# Reading an antibody interface with an L7Ae-family ribosomal protein

The starting design is an antibody Fv that sits across a strand, nearby loops and the N-terminal end of its target, ribosomal protein L7Ae/L30e/S12e/Gadd45 from Bacillota.

Target: MSLSKLKKASQTAIGVNESLKAVEEGAAKMVFIAQDADDHIVEPLKQKCNELQLDIKYVTTMKELGQAAGIEVNATSACIID

Starting design: VH: EVQLVQSGAEVKKPGASVKVSCKASGYTFIYDHMHWVRQAPGQGLEWIGYIIPGDGFTTYRRKFQGRVTMTADTSTSTVYMELSSLRSEDTAVYYCARGSYSPGEDPGFYWGQGTLVTVSS VL: DVQVTQSPSSLSASVGDRVTITCRSSQSSRDSGILIDNSWYLHKPGKAPQLLIYEDSNRASGVPDRFSGSGSGTDFTLTISSLQPEDFATYYCQQEYDSTYTFGQGTKVEIK

Predicted starting complex, target first:
């Protein structure tokens, strides 16, 4: 499985705050978290995904995740919205 | 180098349970998905489910829901798959497989050597 | 659940032949808004499956260029441009959709 789905997605939420909002609203279809992100920054998103039994795809670096999300900066998390 | 070493072959009676282990090395164990796939004699590959070892999240194919349990021990980098209420049709080779997201590696499965589970009456 | 149908189930071929295997999904990415990722594996008895193609058309590292993948949506194709002796094996497509994985039933490629 790869980041191609994120690259091809028509609607995404990028960053922990936007991802968490999408997850809380039930809009998130797939959630990505960078492995090199600061644990305390991503922990609220991890906890909410676990509560809702929503799978997390861990990506090696924030740089890779940002590139896959189509932005010129690092991303701590992203999600695909239906 | 990624290596997945599975436990040895098992012979079980119908109604019993089996627990197959998969010890991982050569990568960061807690983040990558660990899949289980089986192949019955003369049949194709059948995906069972996966676990994320770091947080214990699991997803199982519907036909196995209620009979399969996957767990992980991060201190030994080992994933376990337990299949209960065994039937003769559960006779198969069971593979663990690591799904990769690492840069510079292909995103497909890296497979263990397989574990034969025989269920005979 | 997504069903995945491989065609043909088996074939006989000679070294040097062009071989085409197809894989069809019961679910379209267009219909669901969720992408299907298609991969191809080679499997020989007593060995672990070997990845050939991922993300529909990307050749895995170390895989010879005679292997190619194409397609999207519901229909995917593996082509072997010139069959070699080591290519006699069973081939599986694998599709990932909505965090679940489904293999085709396999295509056995036998020496004529």
């Amino acid at each position: 499985m790869s980041l191609s789905k994120l690259k091809k997605a028509s609607q995404t939420a990028i960053g922990v705050n936007e991802s968490l909002k999408a997850v809380e609203e039930g809009a998130a279809k797939m959630v990505f978290i960078a492995q090199d992100a600061d644990d305390h920054i991503v922990e609220p998103l991890k906890q909410k995904c676990n509560e809702l039994q929503l799978d997390i795809k861990y990506v090696t670096t924030m740089k890779e995740l940002g590139q896959a999300a189509g932005i010129e900066v690092n991303a701590t998390s992203a999600c695909i919205i239906d | 180098e990624v290596q997945l070493v599975q436990s040895g072959a098992e012979v079980k009676k119908p109604g019993a349970s089996v627990k197959v282990s998969c010890k991982a090395s050569g990568y960061t164990f807690i983040y990558d998905h660990m899949h289980w796939v089986r192949q019955a004699p003369g049949q194709g590959l059948e995906w069972i489910g996966y676990i994320i070892p770091g947080d214990g999240f699991t997803t199982y194919r519907r036909k196995f829901q209620g009979r399969v349990t996957m767990t992980a021990d991060t201190s030994t980098s080992t994933v376990y798959m337990e299949l209960s209420s065994l039937r003769s049709e559960d006779t198969a080779v069971y593979y663990c497989a690591r799904g990769s997201y690492s840069p510079g590696e292909d995103p497909g499965f890296y497979w263990g050597q397989g574990t034969l589970v025989t269920v005979s009456s | 659940d997504v069903q995945v149908t491989q065609s043909p189930s088996s074939l006989s071929a000679s070294v040097g032949d062009r071989v085409t295997i197809t894989c069809r999904s019961s679910q379209s990415s267009r219909d669901s808004g969720i992408l299907i990722d298609n991969s191809w594996y080679l499997h020989k008895p007593g060995k672990a499956p070997q990845l050939l193609i991922y993300e529909d058309s990307n050749r895995a590292s170390g895989v010879p260029d005679r292997f190619s993948g194409s397609g999207s949506g519901t229909d995917f194709t593996l082509t072997i441009s010139s069959l070699q002796p080591e290519d006699f094996a069973t081939y599986y497509c694998q599709q990932e959709y909505d965090s679940t994985y489904t293999f085709g039933q396999g295509t056995k490629v036998e020496i004529k």

Residues are numbered sequentially along each chain, not by an antibody scheme. The heavy chain covers much of the target from Gln53 to Thr60 and reaches Met1, while the light chain lies mainly against target Met1 to Lys8. All structures and outcomes here are computed, not measured. Each variant is made from the reference, the best design so far, and compared with it.

## 1. Heavy Phe57 to Asn

Problem: Heavy Phe57 in CDR-H2 rests against target Gln53, Leu54 and Asp55. What happens with Asn here?

Solution: The variant ranks lower, so Phe stays. The model cannot place the complex reliably. The broad ring probably covers this target loop in a way that a small amide cannot.

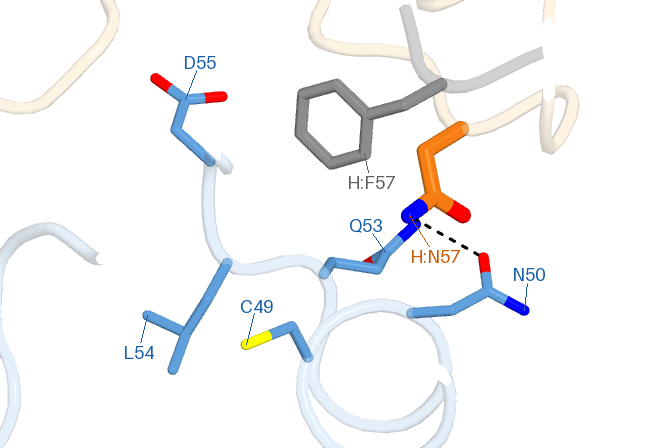
Heavy Phe57 (gray) to Asn (orange), with target Gln53, Leu54 and Asp55 in blue. Each close-up shows one of several predicted models, with close polar atoms joined by dashes; the text follows the consensus of the predictions, so the two can differ.

## 2. Light Asp37 to Leu

Problem: Light Asp37 in CDR-L1 lies against target Lys5. How does nonpolar Leu compare?

Solution: Predicted affinity is about the same, and the reference stands. Leu touches target Ser4 and Lys5, but hydrogen bonds disappear between the light Leu35 backbone and target Lys5, and between light Ser99 and target Asp55. The added packing may offset those losses.

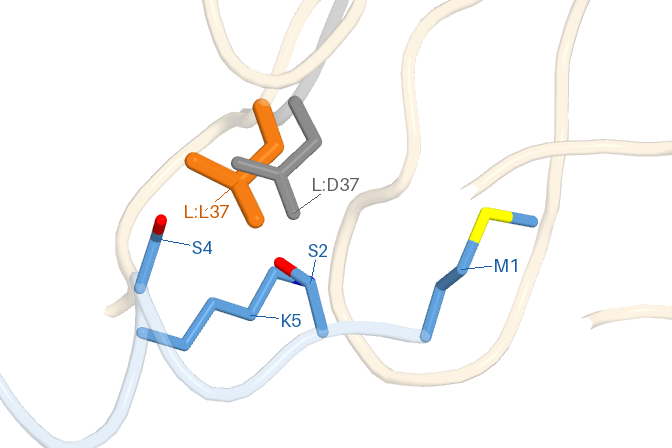
Light Asp37 to Leu, with target Ser4 and Lys5.

## 3. Light Leu35 to Trp

Problem: Light Leu35 in CDR-L1 touches target Lys5 and Lys8, and its backbone hydrogen-bonds to that Lys5. What does the larger Trp do?

Solution: The ranking hardly moves, and Leu remains. Trp preserves the backbone bond and packing at target Lys5 but leaves Lys8. Its extra surface appears to find little use.

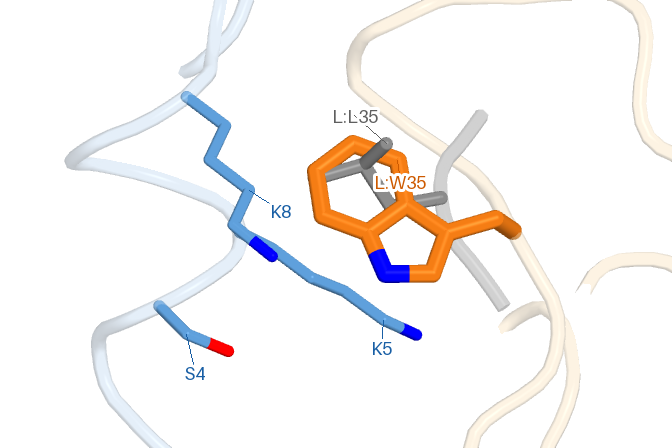
Light Leu35 to Trp, with target Lys5 and Lys8.

## 4. Light Glu96 to Tyr

Problem: Light Glu96 in CDR-L3 contacts target Met1 and forms a salt bridge with target Lys5. How does Tyr fare?

Solution: By the model, this variant is about as likely to bind, and it is not carried forward. The antibody adopts a different pose, with Tyr hydrogen-bonding to target Glu64. The tie therefore says little about the salt bridge's value in the original pose.

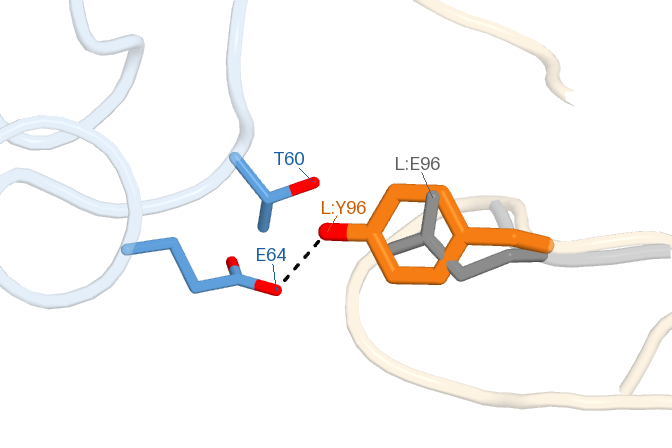
Light Glu96 to Tyr, with target Thr60 and Glu64 and the old binder laid onto the new pose.

## 5. Light Glu55 to His

Problem: Light Glu55 in CDR-L2 hydrogen-bonds to target Ser2 and sits against Ser2 and Ser4. What follows from an edit to His?

Solution: The variant is expected to be a weaker binder, and Glu is retained. No dependable pose emerges. The shorter, largely neutral His may be a poorer partner for serine hydroxyls than a flexible carboxylate.

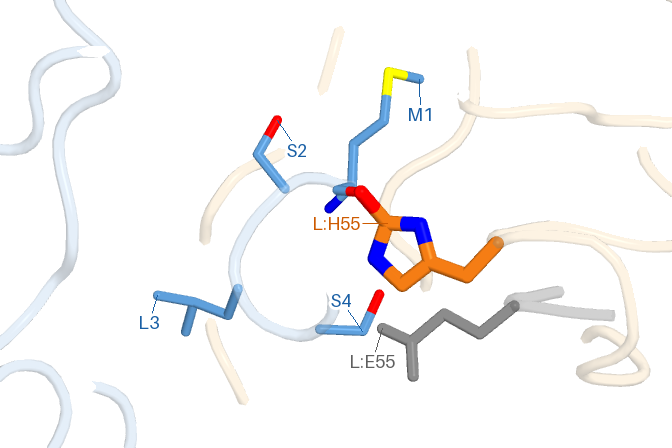
Light Glu55 to His, with target Ser2 and Ser4.

## 6. Heavy His33 to Phe

Problem: Heavy His33 in CDR-H1 hydrogen-bonds to the backbone of target Ile56 and touches target Lys57. What does Phe change?

Solution: Predicted affinity is lower, so His stays. The variant's placement is uncertain, but Phe lacks the ring nitrogens needed for that bond and plausibly leaves a target backbone group unpaired.

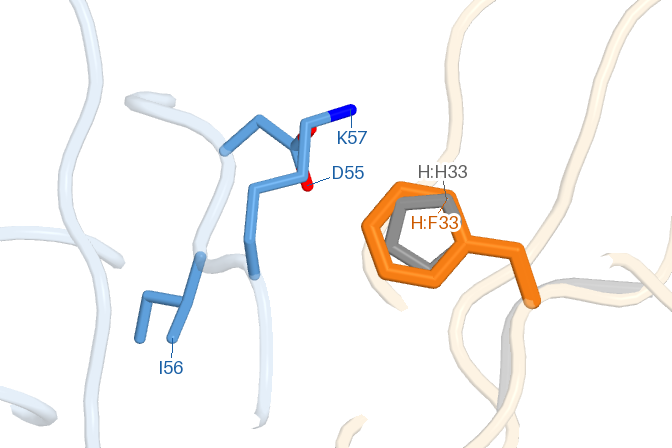
Heavy His33 to Phe, laid onto the earlier design's pose, with target Asp55, Ile56 and Lys57.

## 7. Light Tyr101 to Asn

Problem: Light Tyr101 in CDR-L3 only grazes target Met1 and Lys57. How does the smaller Asn compare?

Solution: It ranks higher and becomes the reference. Asn has no consistent target contact. Elsewhere, heavy Pro103 gains packing against target Leu3, heavy His33 leaves target Lys57, and light Glu96 loses its salt bridge to target Lys5. Removing the ring may let the loops resettle, though the contacts do not clearly explain the gain.

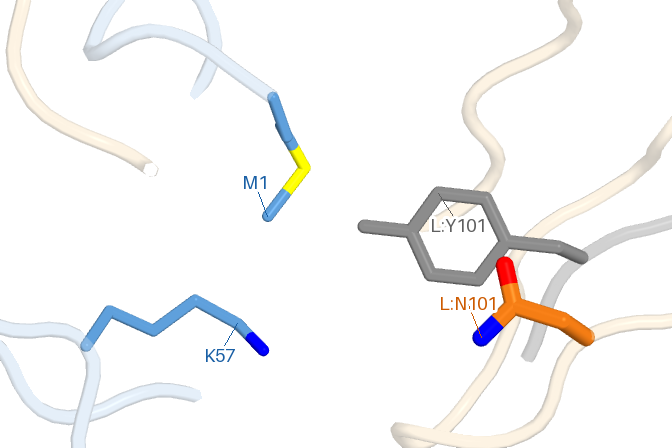
Light Tyr101 to Asn, with target Met1 and Lys57.

## 8. Light Ile34 to Val

Problem: In this reference, light Ile34 in CDR-L1 touches target Lys8 and hydrogen-bonds through its backbone to target Lys5. What does shortening it to Val do?

Solution: Predicted affinity is essentially unchanged, and Ile is kept. Val trades those contacts for packing against target Lys5, while heavy Tyr101 gains a hydrogen bond to target Lys57. The exchanges seem to balance.

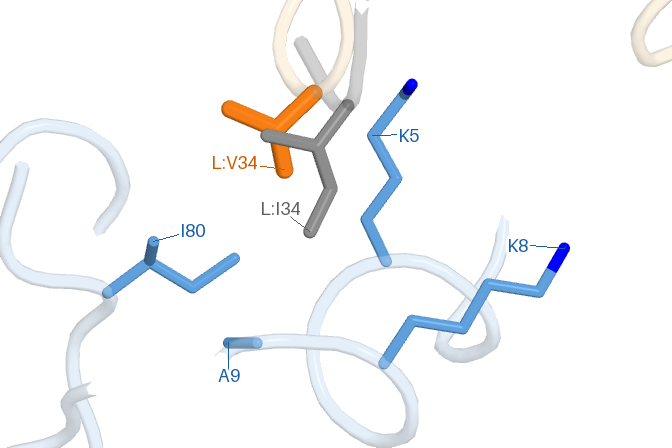
Light Ile34 to Val, with target Lys5 and Lys8.

## 9. Light Ser99 to Tyr

Problem: Light Ser99 in CDR-L3 hydrogen-bonds to target Asp55. What happens with Tyr, which also carries a hydroxyl?

Solution: The variant is less likely to bind, by the model, and is set aside. Its pose is unresolved. Tyr holds its hydroxyl much farther out, on a ring that may not fit here.

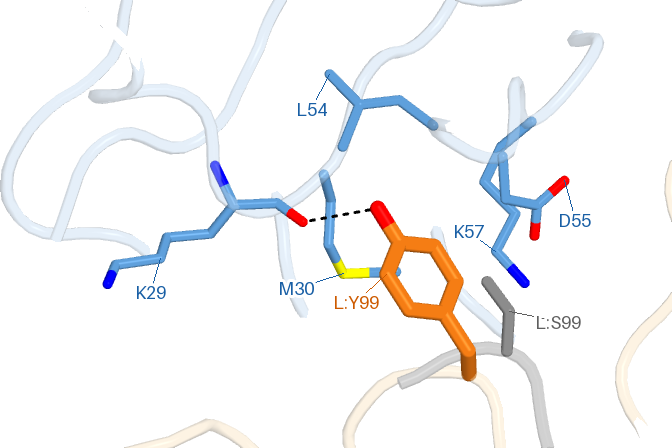
Light Ser99 to Tyr, with target Asp55 and Lys57.

## 10. Heavy Ile52 to Asn

Problem: Heavy Ile52 in CDR-H2 brushes target Asp55, Ile56 and Tyr58. How does Asn, similar in size but polar, fare?

Solution: Predicted affinity is far higher, making this the new reference. Asn hydrogen-bonds to target Asp55 and the backbone of Ile56, probably satisfying polar groups that Ile could not. Among other shifts, light Glu96 loses a salt bridge to target Lys57, and heavy Asp55 comes close to target Asp55.

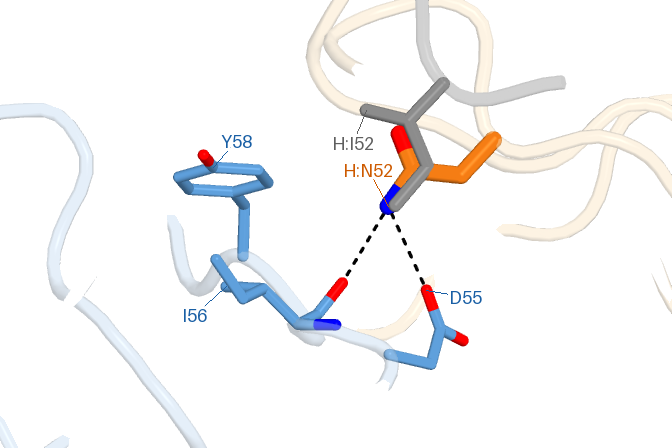
Heavy Ile52 to Asn, with target Asp55, Ile56 and Tyr58.

## 11. Heavy Ser102 to Tyr

Problem: Heavy Ser102 in CDR-H3 hydrogen-bonds to the side chain and backbone of target Thr60. What is the effect of Tyr?

Solution: This variant ranks far lower, so Ser stays. The model finds no convincing arrangement. A short side chain seems necessary so near the target backbone, where a ring would likely crowd the site and break those bonds.

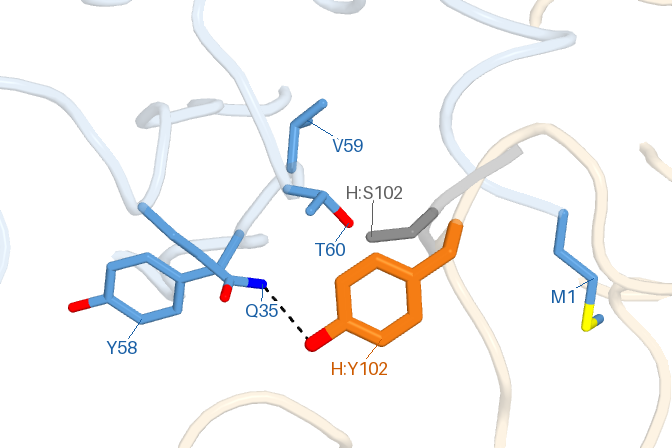
Heavy Ser102 to Tyr, with target Tyr58, Val59 and Thr60.

## 12. Heavy Tyr101 to Gln

Problem: Heavy Tyr101 in CDR-H3 lies against target Ser2 and Lys57. How does Gln compare?

Solution: A weaker binder is expected, and the reference holds. Gln only skims the target. Heavy Ser102 loses its bonds to target Thr60, and heavy Pro103 shifts from target Leu3 to Thr60. Light Glu55 gains a bond to the target Met1 backbone, apparently too little to compensate. The ring may both supply packing and position its loop.

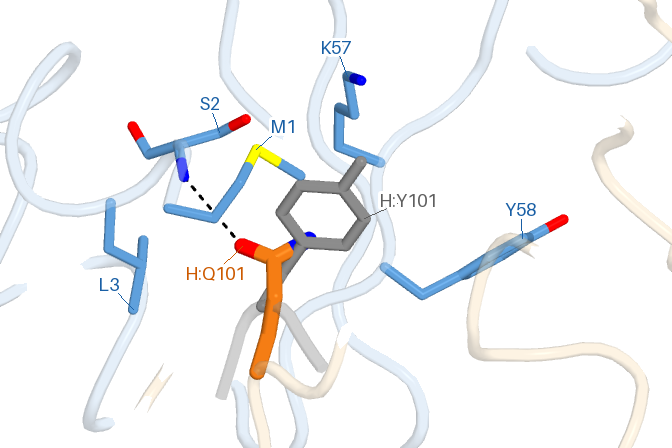
Heavy Tyr101 to Gln, with target Met1, Ser2 and Lys57.

## 13. Heavy Asp55 to Gln

Problem: Heavy Asp55 in CDR-H2 sits near another negative charge, target Asp55. What does an edit to Gln bring?

Solution: By the model, the variant is more likely to bind, and it becomes the reference. Gln hydrogen-bonds to target Asn50 and the backbones of Leu54 and Ile56, and rests against that Ile56. Heavy His33 also regains its bond to the target Ile56 backbone. Relief of charge repulsion and the longer amide's reach probably both contribute.

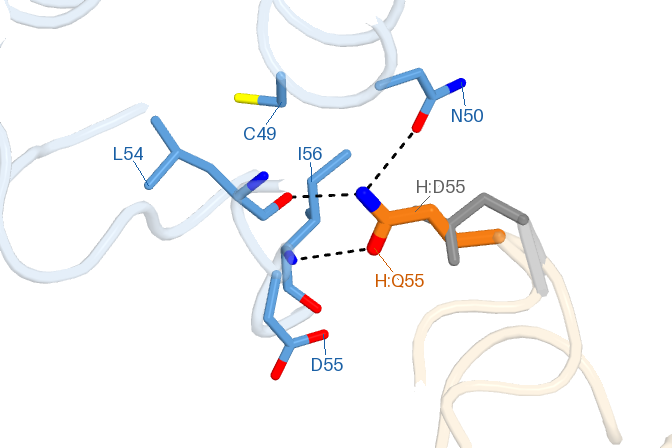
Heavy Asp55 to Gln, with target Asn50, Leu54, Asp55 and Ile56.

## 14. Light Glu55 to Leu

Problem: Light Glu55 hydrogen-bonds to target Ser2 and contacts Ser2 and Ser4 in this reference too. How does Leu fare?

Solution: Predicted affinity is far lower, and Glu stays. Leu touches target Met1 and Ser4 but makes no hydrogen bond. Heavy His33 loses its bond to the target Ile56 backbone, and light Ile34 leaves target Lys8. Together with the His variant, this suggests that the site prefers a carboxylate.

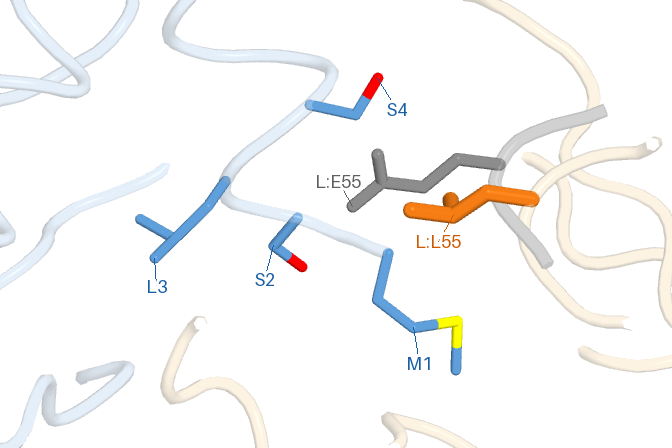
Light Glu55 to Leu, with target Met1, Ser2 and Ser4.

## 15. Heavy Tyr101 to Arg

Problem: Heavy Tyr101 now contacts target Met1, Ser2 and Lys57. What happens with Arg?

Solution: The variant is expected to be a much weaker binder, so Tyr remains. Arg still touches target Met1 and Lys57, but hydrogen bonds vanish from heavy His33 and Ser102 to the target backbone, and from light Ser99 to target Lys57. As with Gln, losing the ring may unsettle the loop, and a positive charge beside that lysine could add to the cost.

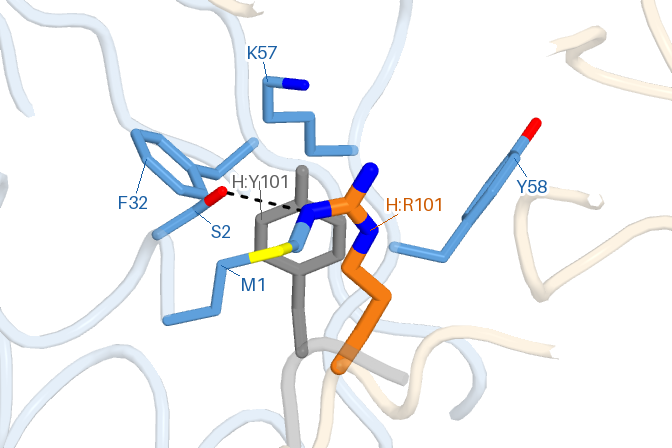
Heavy Tyr101 to Arg, with target Met1, Ser2 and Lys57.

## What does this target want from a binder?

The best design is variant 13, which carries light Tyr101 to Asn, heavy Ile52 to Asn and heavy Asp55 to Gln. It ranks far higher than the start, and its interface is predicted with confidence.

Final design: VH: EVQLVQSGAEVKKPGASVKVSCKASGYTFIYDHMHWVRQAPGQGLEWIGYINPGQGFTTYRRKFQGRVTMTADTSTSTVYMELSSLRSEDTAVYYCARGSYSPGEDPGFYWGQGTLVTVSS VL: DVQVTQSPSSLSASVGDRVTITCRSSQSSRDSGILIDNSWYLHKPGKAPQLLIYEDSNRASGVPDRFSGSGSGTDFTLTISSLQPEDFATYYCQQEYDSTNTFGQGTKVEIK

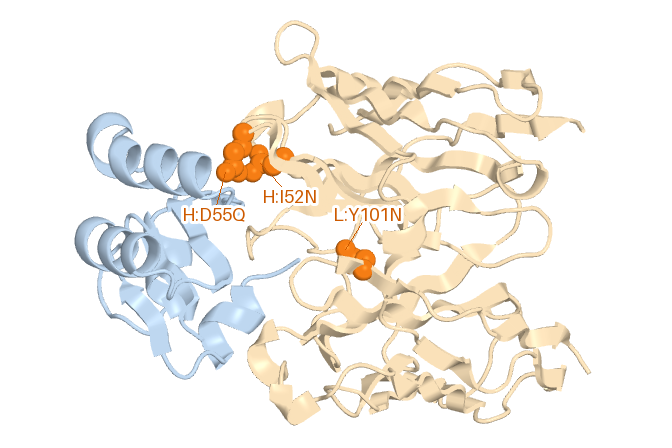
The final complex, with the target pale blue, the binder pale orange and side chains that differ from the start as orange spheres.

Around target Asp55 and the neighboring backbone, the predictions favor hydrogen-bonding side chains without negative charge: amides at heavy 52 and 55, and His at heavy 33. Heavy Phe57 adds an aromatic cover. Heavy Tyr31 and Tyr50 also contact the target, though no variant tests them.

In CDR-H3, they favor the ring of heavy Tyr101 between the target's N-terminus and Lys57, and small heavy Ser102 beside target Thr60. On the light chain, they favor acidic Glu55 facing target Ser2, compact Ser99, and Asn over Tyr at 101. Light 34, 35 and 37 tolerate the edits tried, while light 96 accepts Tyr with a change of pose.

The predictions argue against swapping hydrogen-bonding serines for bulky rings, removing the rings at heavy 57 and 101, putting nonpolar side chains at heavy 33, heavy 52 or light 55, and placing like charges beside target Asp55 or Lys57.